# Nanobody mutations against a PqqD family protein

The target was a PqqD family protein from a Desulfurococcaceae archaeon.

Target sequence, possibly a single domain: MSEEESLRGKIDSSVIEKYMNMRDTKPMRRGNFLGVERDKFYVAVSEEEVYELSPLAYYVWSLCDGEHSVRDIALDISNNANVPYHEVVEPLLIVLEQMQKAGLVEF

Starting nanobody, numbered sequentially along the chain: QVQLVESGGGLVQAGGSLRLSCTASGRTSEVDAYAWFRQAPGKEREFLATVEVADGRTYYMDSVKGRFTISRDKGKNTVYLQMDSLKPEDTAVYYCTAEIYGILNVIYWGQGTQVTVSS

Co-folded model of the target and the binder:
Amino acid sequence: MSEEESLRGKIDSSVIEKYMNMRDTKPMRRGNFLGVERDKFYVAVSEEEVYELSPLAYYVWSLCDGEHSVRDIALDISNNANVPYHEVVEPLLIVLEQMQKAGLVEF
Amino acid sequence: QVQLVESGGGLVQAGGSLRLSCTASGRTSEVDAYAWFRQAPGKEREFLATVEVADGRTYYMDSVKGRFTISRDKGKNTVYLQMDSLKPEDTAVYYCTAEIYGILNVIYWGQGTQVTVSS
Repeated sequence: MSEEESLRGKIDSSVIEKYMNMRDTKPMRRGNFLGVERDKFYVAVSEEEVYELSPLAYYVWSLCDGEHSVRDIALDISNNANVPYHEVVEPLLIVLEQMQKAGLVEF
Repeated sequence: QVQLVESGGGLVQAGGSLRLSCTASGRTSEVDAYAWFRQAPGKEREFLATVEVADGRTYYMDSVKGRFTISRDKGKNTVYLQMDSLKPEDTAVYYCTAEIYGILNVIYWGQGTQVTVSS
């Protein structure tokens, strides 16, 4: 069973198509890590603009090292968080898109 | 982006009062909370007070509770910090911030206004 076929019926087809296009790309994190406070991680994209990341968002950002593909990141989260792979795909794509728009990652 | 410009800082005698203003522009309709911070020379930035846009709920640090009041004029996109019973240890650069909640929370910072409290 192909990866695409295993996802059908579990998530929206438009999400599957986007994922198949992105899964082999290797994003690279950008920004300056400032530190952690009360389980929130702070990354500055400029002197005036600071993003507050959840622990999971920070984990994704830290994995964006230009070596991990988007698929590698999805599998890592699925395995380490014990979450079904099909439940990881769409939230991951959304977070990565938001990080790209924010200047936190570059594809 | 949200741009923030603080004003109203200056020199004041101990026991006196100042009112700081912060005018917001840009994506201001999306702002969920405003806050004030300060940074004294050689010290880390210190959170002081916040106000939630949706319900007006406020929160203050103990060091300023009862002396400082955060408020908003929603018609003017302006946030205020009323500072009463000022002490020399209140001497600092005061910063306004705006936070937008979302998948990623983002915090915008102003450039600050100097407050100096003389004895």

All structures and binding outcomes were computed predictions, and none was measured in an assay.

## Asn105Leu

Binder Asn105, in CDR3, made a backbone-to-backbone hydrogen bond and a further hydrogen bond with target Glu52. Swapping in leucine left a far weaker predicted binder than the starting design, which remained the baseline. No reliable binding pose emerged, possibly because the leucine side chain cannot form hydrogen bonds.

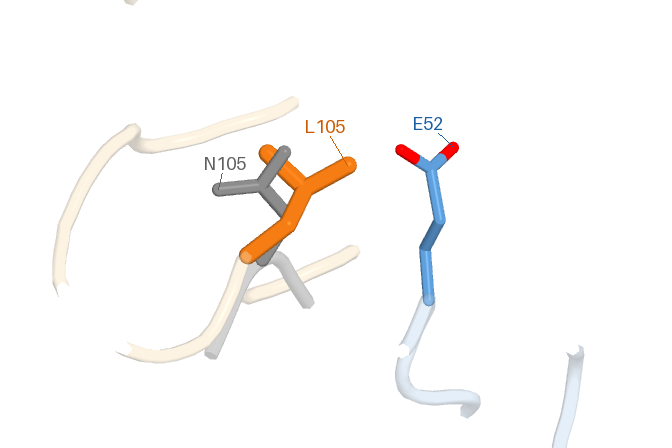
Asn105Leu is shown beside target Glu52, with the old side chain gray, the new one orange and the target blue. These views use one predicted model apiece and draw its polar contacts as dashes; only those that persist from model to model count as bonds in the text.

## Val106Leu

Binder Val106, in CDR3, rested against target Glu49 and Tyr51. The binder was modified through Val106Leu, and its predicted affinity fell sharply. Leucine kept both contacts, but the hydrogen bond from binder Gln1 to target Glu49 disappeared. The longer side chain may have shifted the fit.

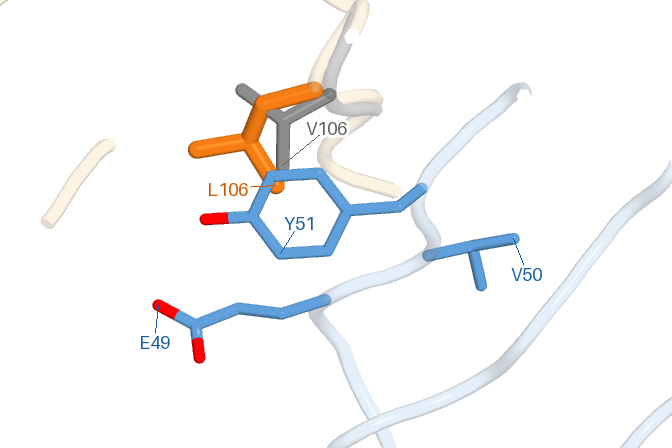
Val106Leu is shown with target Glu49, Val50 and Tyr51.

## Asn105Gln and Tyr108Phe

In the binder's CDR3, Asn105 hydrogen-bonded to target Glu52, and Tyr108 lay against target Glu49. When given Asn105Gln and Tyr108Phe, the binder was predicted to bind far less strongly. Its placement became uncertain. Either the longer amide or the missing hydroxyl could have been responsible.

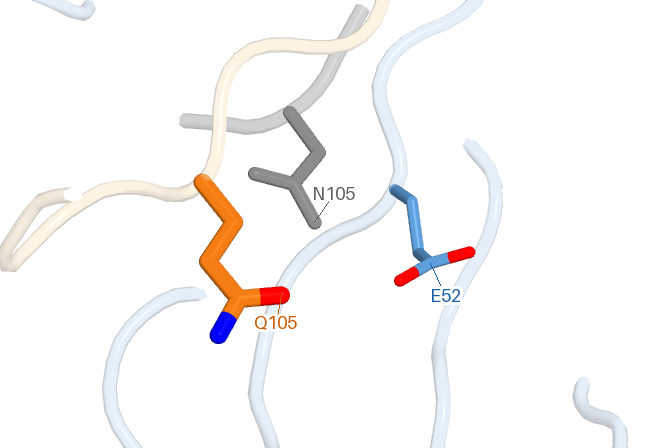
Asn105Gln is shown with target Glu52.

## Ile107Glu

Binder Ile107, in CDR3, touched target Tyr42 and shared a backbone hydrogen bond with target Val50. Predicted binding strength for the Ile107Glu candidate was lower than for the baseline. The backbone bond survived, but the Tyr42 contact was lost, and the new carboxylate sat near target Glu52, which probably repelled it.

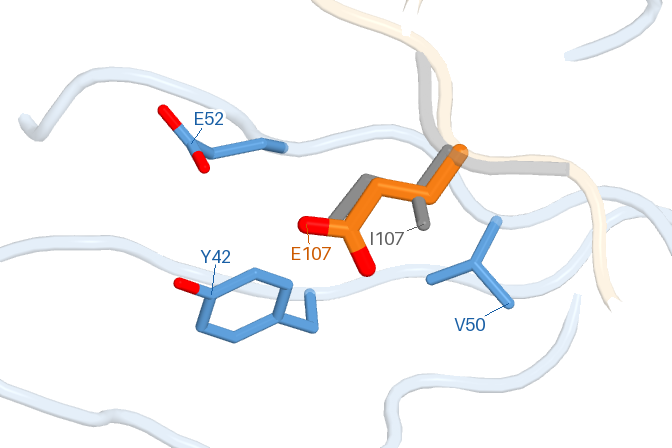
Ile107Glu is shown with target Tyr42, Val50 and Glu52.

## Ile107Met

This candidate altered the same isoleucine, beside target Tyr42 and Val50. Swapping in methionine left a weaker predicted binder. Both contacts persisted, although binder Gln1 lost its hydrogen bond to target Glu49. Like glutamate, methionine lacks the beta-branching that may have helped isoleucine hold the backbone extended.

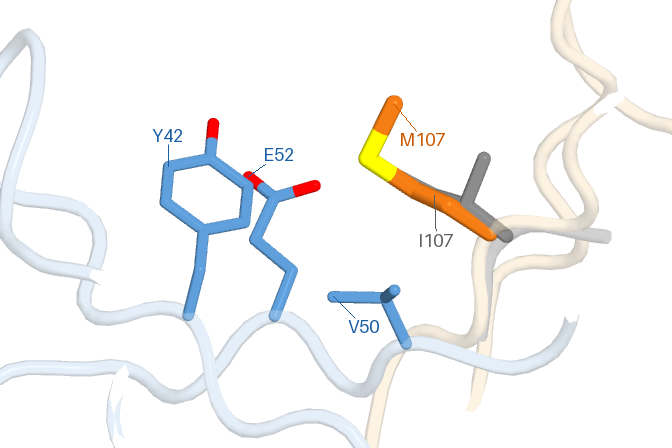
Ile107Met is shown with target Tyr42, Val50 and Glu52.

## Tyr108Pro

Binder Tyr108 leaned on target Glu49, a strand residue. The binder was modified through Tyr108Pro, and its computed affinity dropped steeply. No dependable complex was obtained. Proline removes the aromatic ring and constrains the backbone, which may have disturbed the hydrogen bonds on either side.

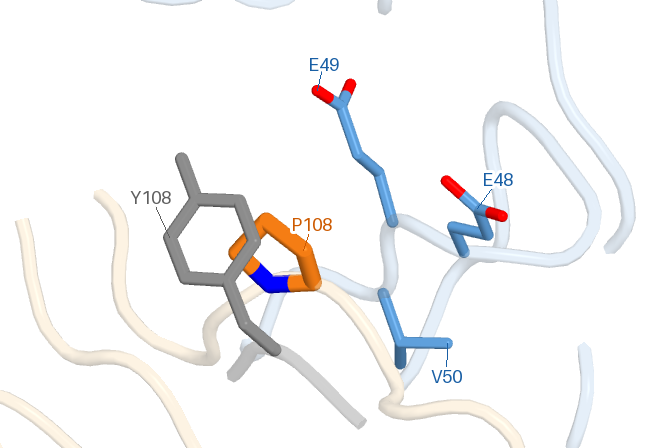
Tyr108Pro is shown with target Glu48, Glu49 and Val50.

## Asn105His

Histidine replaced binder Asn105, the hydrogen-bonding partner of target Glu52. With this mutation, the binder was expected to bind much less strongly. It had no well-defined position on the target. Histidine can form hydrogen bonds, but its ring probably could not reproduce the geometry of the small amide.

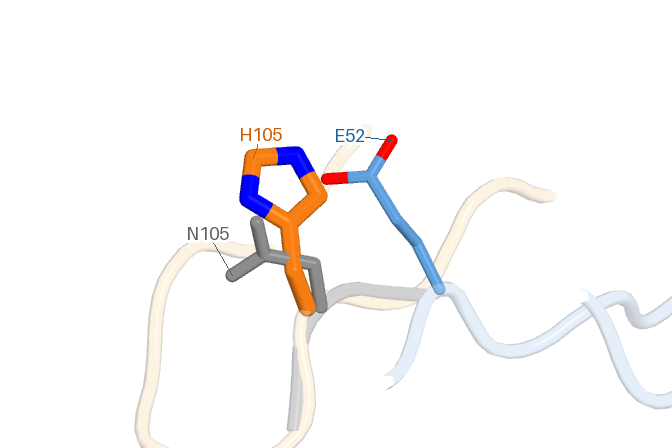
Asn105His is shown with target Glu52.

## Tyr108Ser

Serine replaced binder Tyr108, which lay against target Glu49. Modelled binding strength for this candidate was far lower than for the baseline. The binding mode was unresolved, suggesting that a hydroxyl on a short side chain could not stand in for tyrosine.

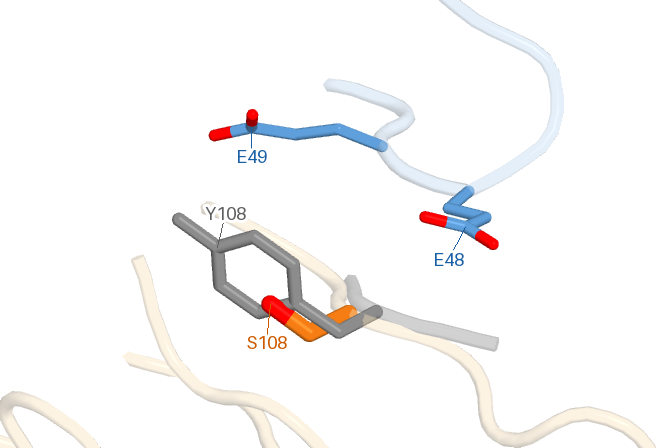
Tyr108Ser is shown with target Glu48 and Glu49.

## Tyr101Ile

Binder Tyr101, in CDR3, had no persistent contact with the target. Swapping in isoleucine left a stronger predicted binder, and this candidate became the baseline. Ile101 made no lasting contact either, so its own contacts did not explain the gain. An effect on loop shape was one possibility.

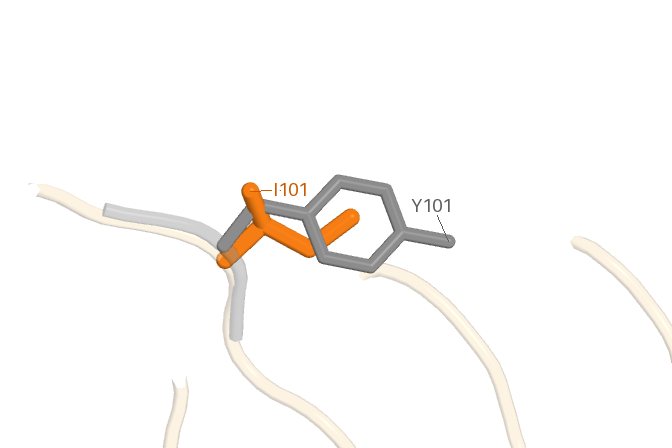
Tyr101Ile is shown, with no target residue close enough to draw.

## Glu99Ile and Tyr108Trp

In the new baseline, binder Glu99 in CDR3 sat near the like-charged target Glu52, while binder Tyr108 both touched and hydrogen-bonded to target Glu49. The binder was modified through Glu99Ile and Tyr108Trp, and its predicted affinity fell sharply. Ile99 had no stable target contact. Trp108 still touched Glu49 but lacked the hydrogen bond, and binder Val106 lost its contact with Glu49. These losses may have outweighed any relief of repulsion, although neither mutation was tested alone.

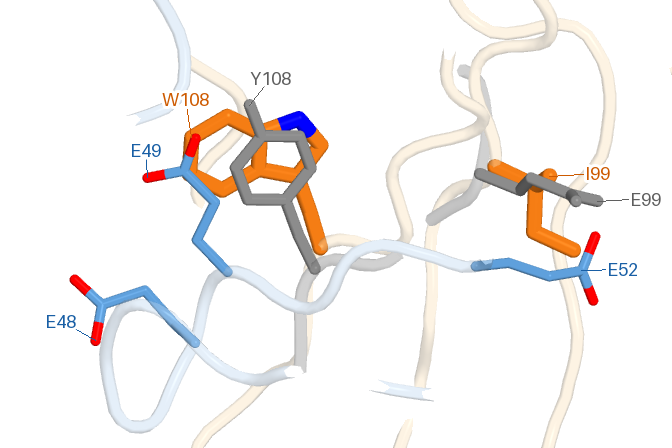
Tyr108Trp and Glu99Ile are shown with target Glu48, Glu49 and Glu52.

## Val106Gln

Binder Val106 nestled against target Glu49 and Tyr51. When given Val106Gln, the binder was predicted to bind far less strongly. It could not be placed reliably. Together with the leucine result, this suggested that the site suited a compact, beta-branched side chain.

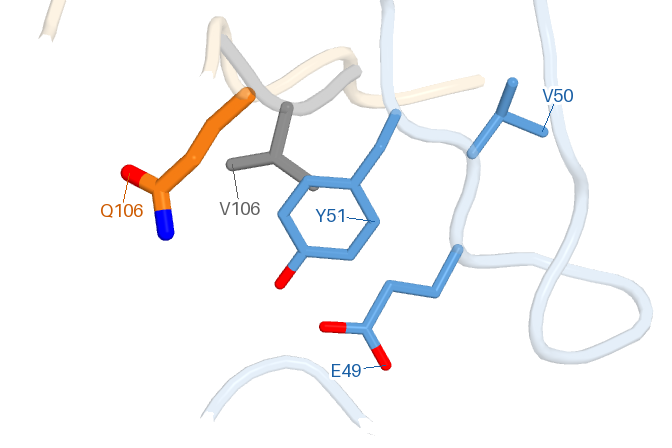
Val106Gln is shown with target Glu49, Val50 and Tyr51.

## Leu104Thr and Tyr108Phe

Binder Leu104, in CDR3, contacted target Tyr51 and the helix residues Gln98 and Met99, while binder Tyr108 touched and hydrogen-bonded to target Glu49. Computed binding strength with Leu104Thr and Tyr108Phe was far lower than for the baseline. No convincing pose remained. Reduced hydrophobic packing, loss of the tyrosine hydroxyl or both could have accounted for this.

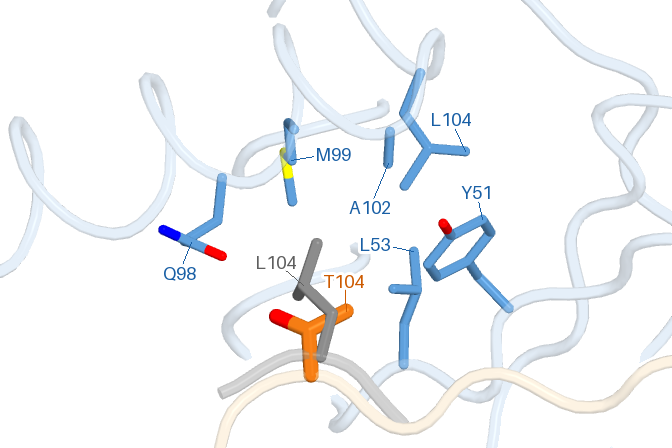
Binder Leu104Thr is overlaid on the earlier design's pose, with target Tyr51, Leu53, Gln98, Met99, Ala102 and Leu104.

## Asn105Arg

Binder Asn105 still formed its hydrogen bonds with target Glu52. Swapping in arginine left a much weaker predicted binder. The complex was poorly defined despite the opposite charge offered to Glu52. As with the other replacements here, asparagine's size and bonding geometry appeared to matter most.

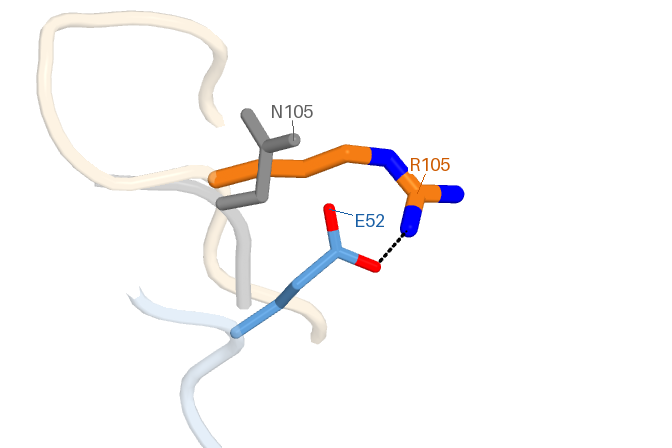
Asn105Arg is shown with target Glu52.

## Tyr108Ala

Binder Tyr108 met target Glu49 through packing and a hydrogen bond. The binder was modified through Tyr108Ala, and its modelled affinity fell steeply. No trustworthy arrangement was found, probably because a methyl group could supply neither interaction.

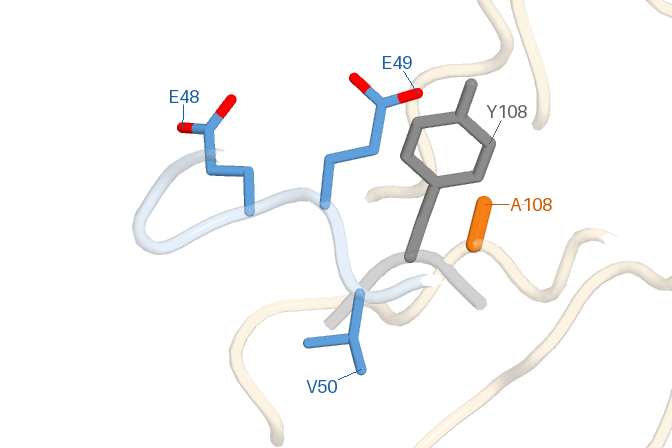
Tyr108Ala is shown with target Glu48, Glu49 and Val50.

## Val106Trp and Tyr108Arg

Binder Val106 touched target Glu49 and Tyr51, and binder Tyr108 also engaged Glu49. When given Val106Trp and Tyr108Arg, the binder was expected to bind far less strongly. Its pose was uncertain. Tryptophan may have crowded the site, and arginine may have packed less well than tyrosine, but the effects were not separated.

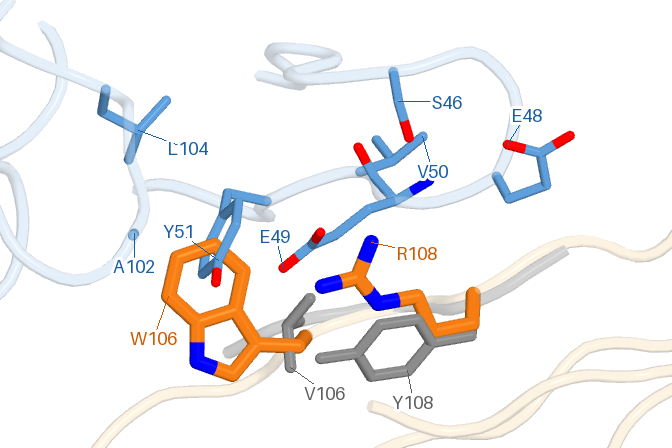
Val106Trp and Tyr108Arg are overlaid on the earlier design's pose, with target residues including Glu48, Glu49, Val50 and Tyr51.

## Ala33Ser and Asp55Asn

Binder Ala33 in CDR1 and Asp55 in CDR2 had no consistent target contacts. Predicted binding strength with Ala33Ser and Asp55Asn was higher than for the baseline, and both were carried forward. Neither new residue steadily engaged the target, so the contacts offered no explanation. Removing a negative charge might have helped against this acidic site, but neither mutation could be credited alone.

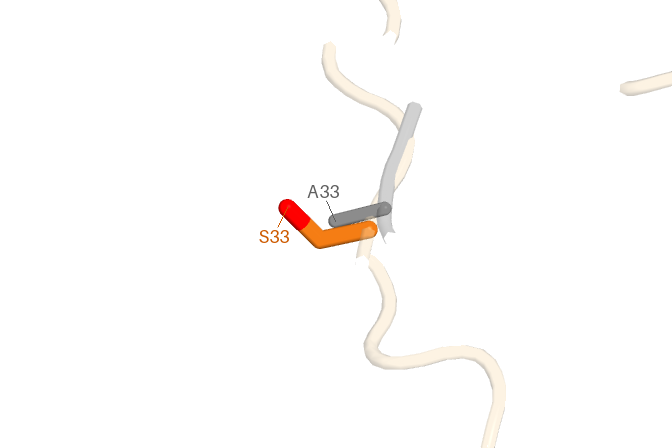
Ala33Ser is shown, with no target residue near enough to draw.

## Glu99Trp

Binder Glu99 remained near the negative charge of target Glu52. Swapping in tryptophan left a far weaker predicted binder. Trp99 only grazed Glu52, while binder Ile107 regained a contact with target Tyr42 that the baseline no longer made. Removing the like charge was evidently insufficient, and the bulky ring may have suited this polar spot poorly.

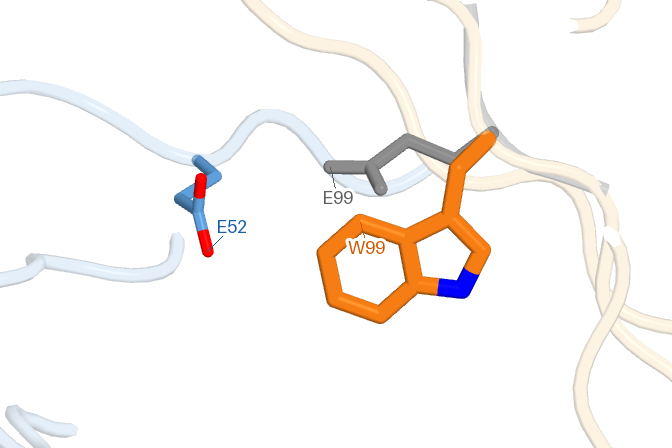
Glu99Trp is shown with target Glu52.

## Ala54Ser

Binder Ala54, in CDR2, made no sustained contact with the target. The binder was modified through Ala54Ser, and its predicted affinity held roughly steady. Serine also found no regular partner on the target, consistent with a position outside the interface. The mutation was not kept.

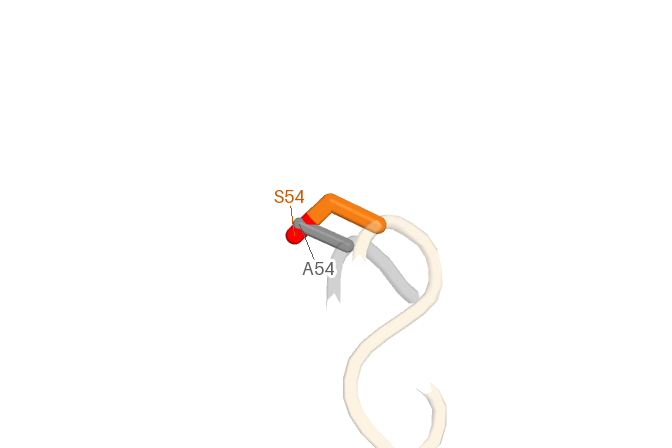
Ala54Ser is shown, with no target residue close enough to include.

## Glu99Lys

Lysine replaced binder Glu99, the acidic neighbour of target Glu52. With this mutation, the binder was predicted to bind more strongly, and the candidate became the baseline. Lys99 formed a salt bridge with Glu52. Turning repulsion into attraction, which neither isoleucine nor tryptophan could do, probably explained the gain.

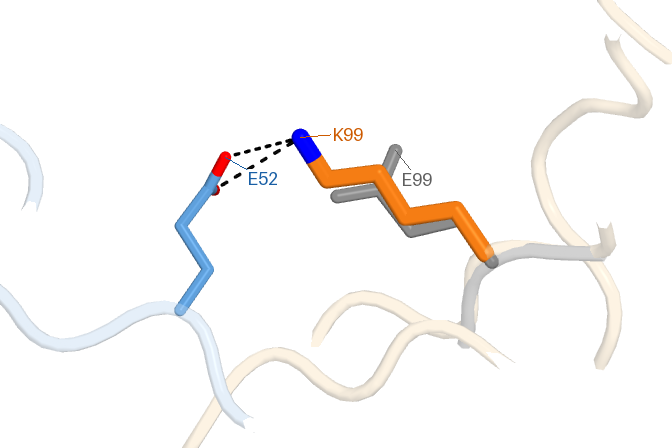
Glu99Lys is shown with target Glu52.

## Ala33Ser, Asp55Asn, Glu99Lys and Tyr101Ile combined

The best design carried these four mutations. It was predicted to bind far more strongly than the starting nanobody, and its interface was modelled with confidence.

Final sequence: QVQLVESGGGLVQAGGSLRLSCTASGRTSEVDSYAWFRQAPGKEREFLATVEVANGRTYYMDSVKGRFTISRDKGKNTVYLQMDSLKPEDTAVYYCTAKIIGILNVIYWGQGTQVTVSS

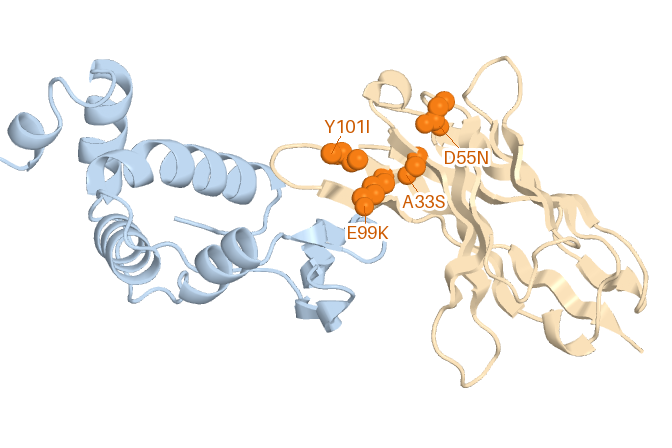
The whole final complex is shown with the target pale blue, the binder pale orange and the side chains that differ from the start as orange spheres.

The predictions favored a binder that ran alongside the acidic target segment from Glu48 to Glu52. Binder Asn105, Ile107 and framework Trp109 paired their backbones with target Glu52, Val50 and Glu48, respectively. The preferred side chains were a small amide at 105, compact valine at 106 against target Glu49 and Tyr51, branched isoleucine at 107, and tyrosine at 108 against Glu49. At binder position 99, a positively charged lysine complemented target Glu52.

Hydrophobic binder residues also covered the target helix, with Ile103 against Ile94 and Gln98, and Leu104 spanning Gln98, Met99 and the strand residue Tyr51. Their requirements were less certain, since Ile103 was never varied and Leu104 changed only in a pair.

The predictions argued against larger side chains at binder positions 105 and 106, an acid near target Glu52, a bulky aromatic at 99, and replacing Tyr108. Every candidate that altered positions 104 to 108 lost predicted affinity. They favored keeping that stretch intact, matching the target's charge beside it, and varying loop positions outside the direct contacts.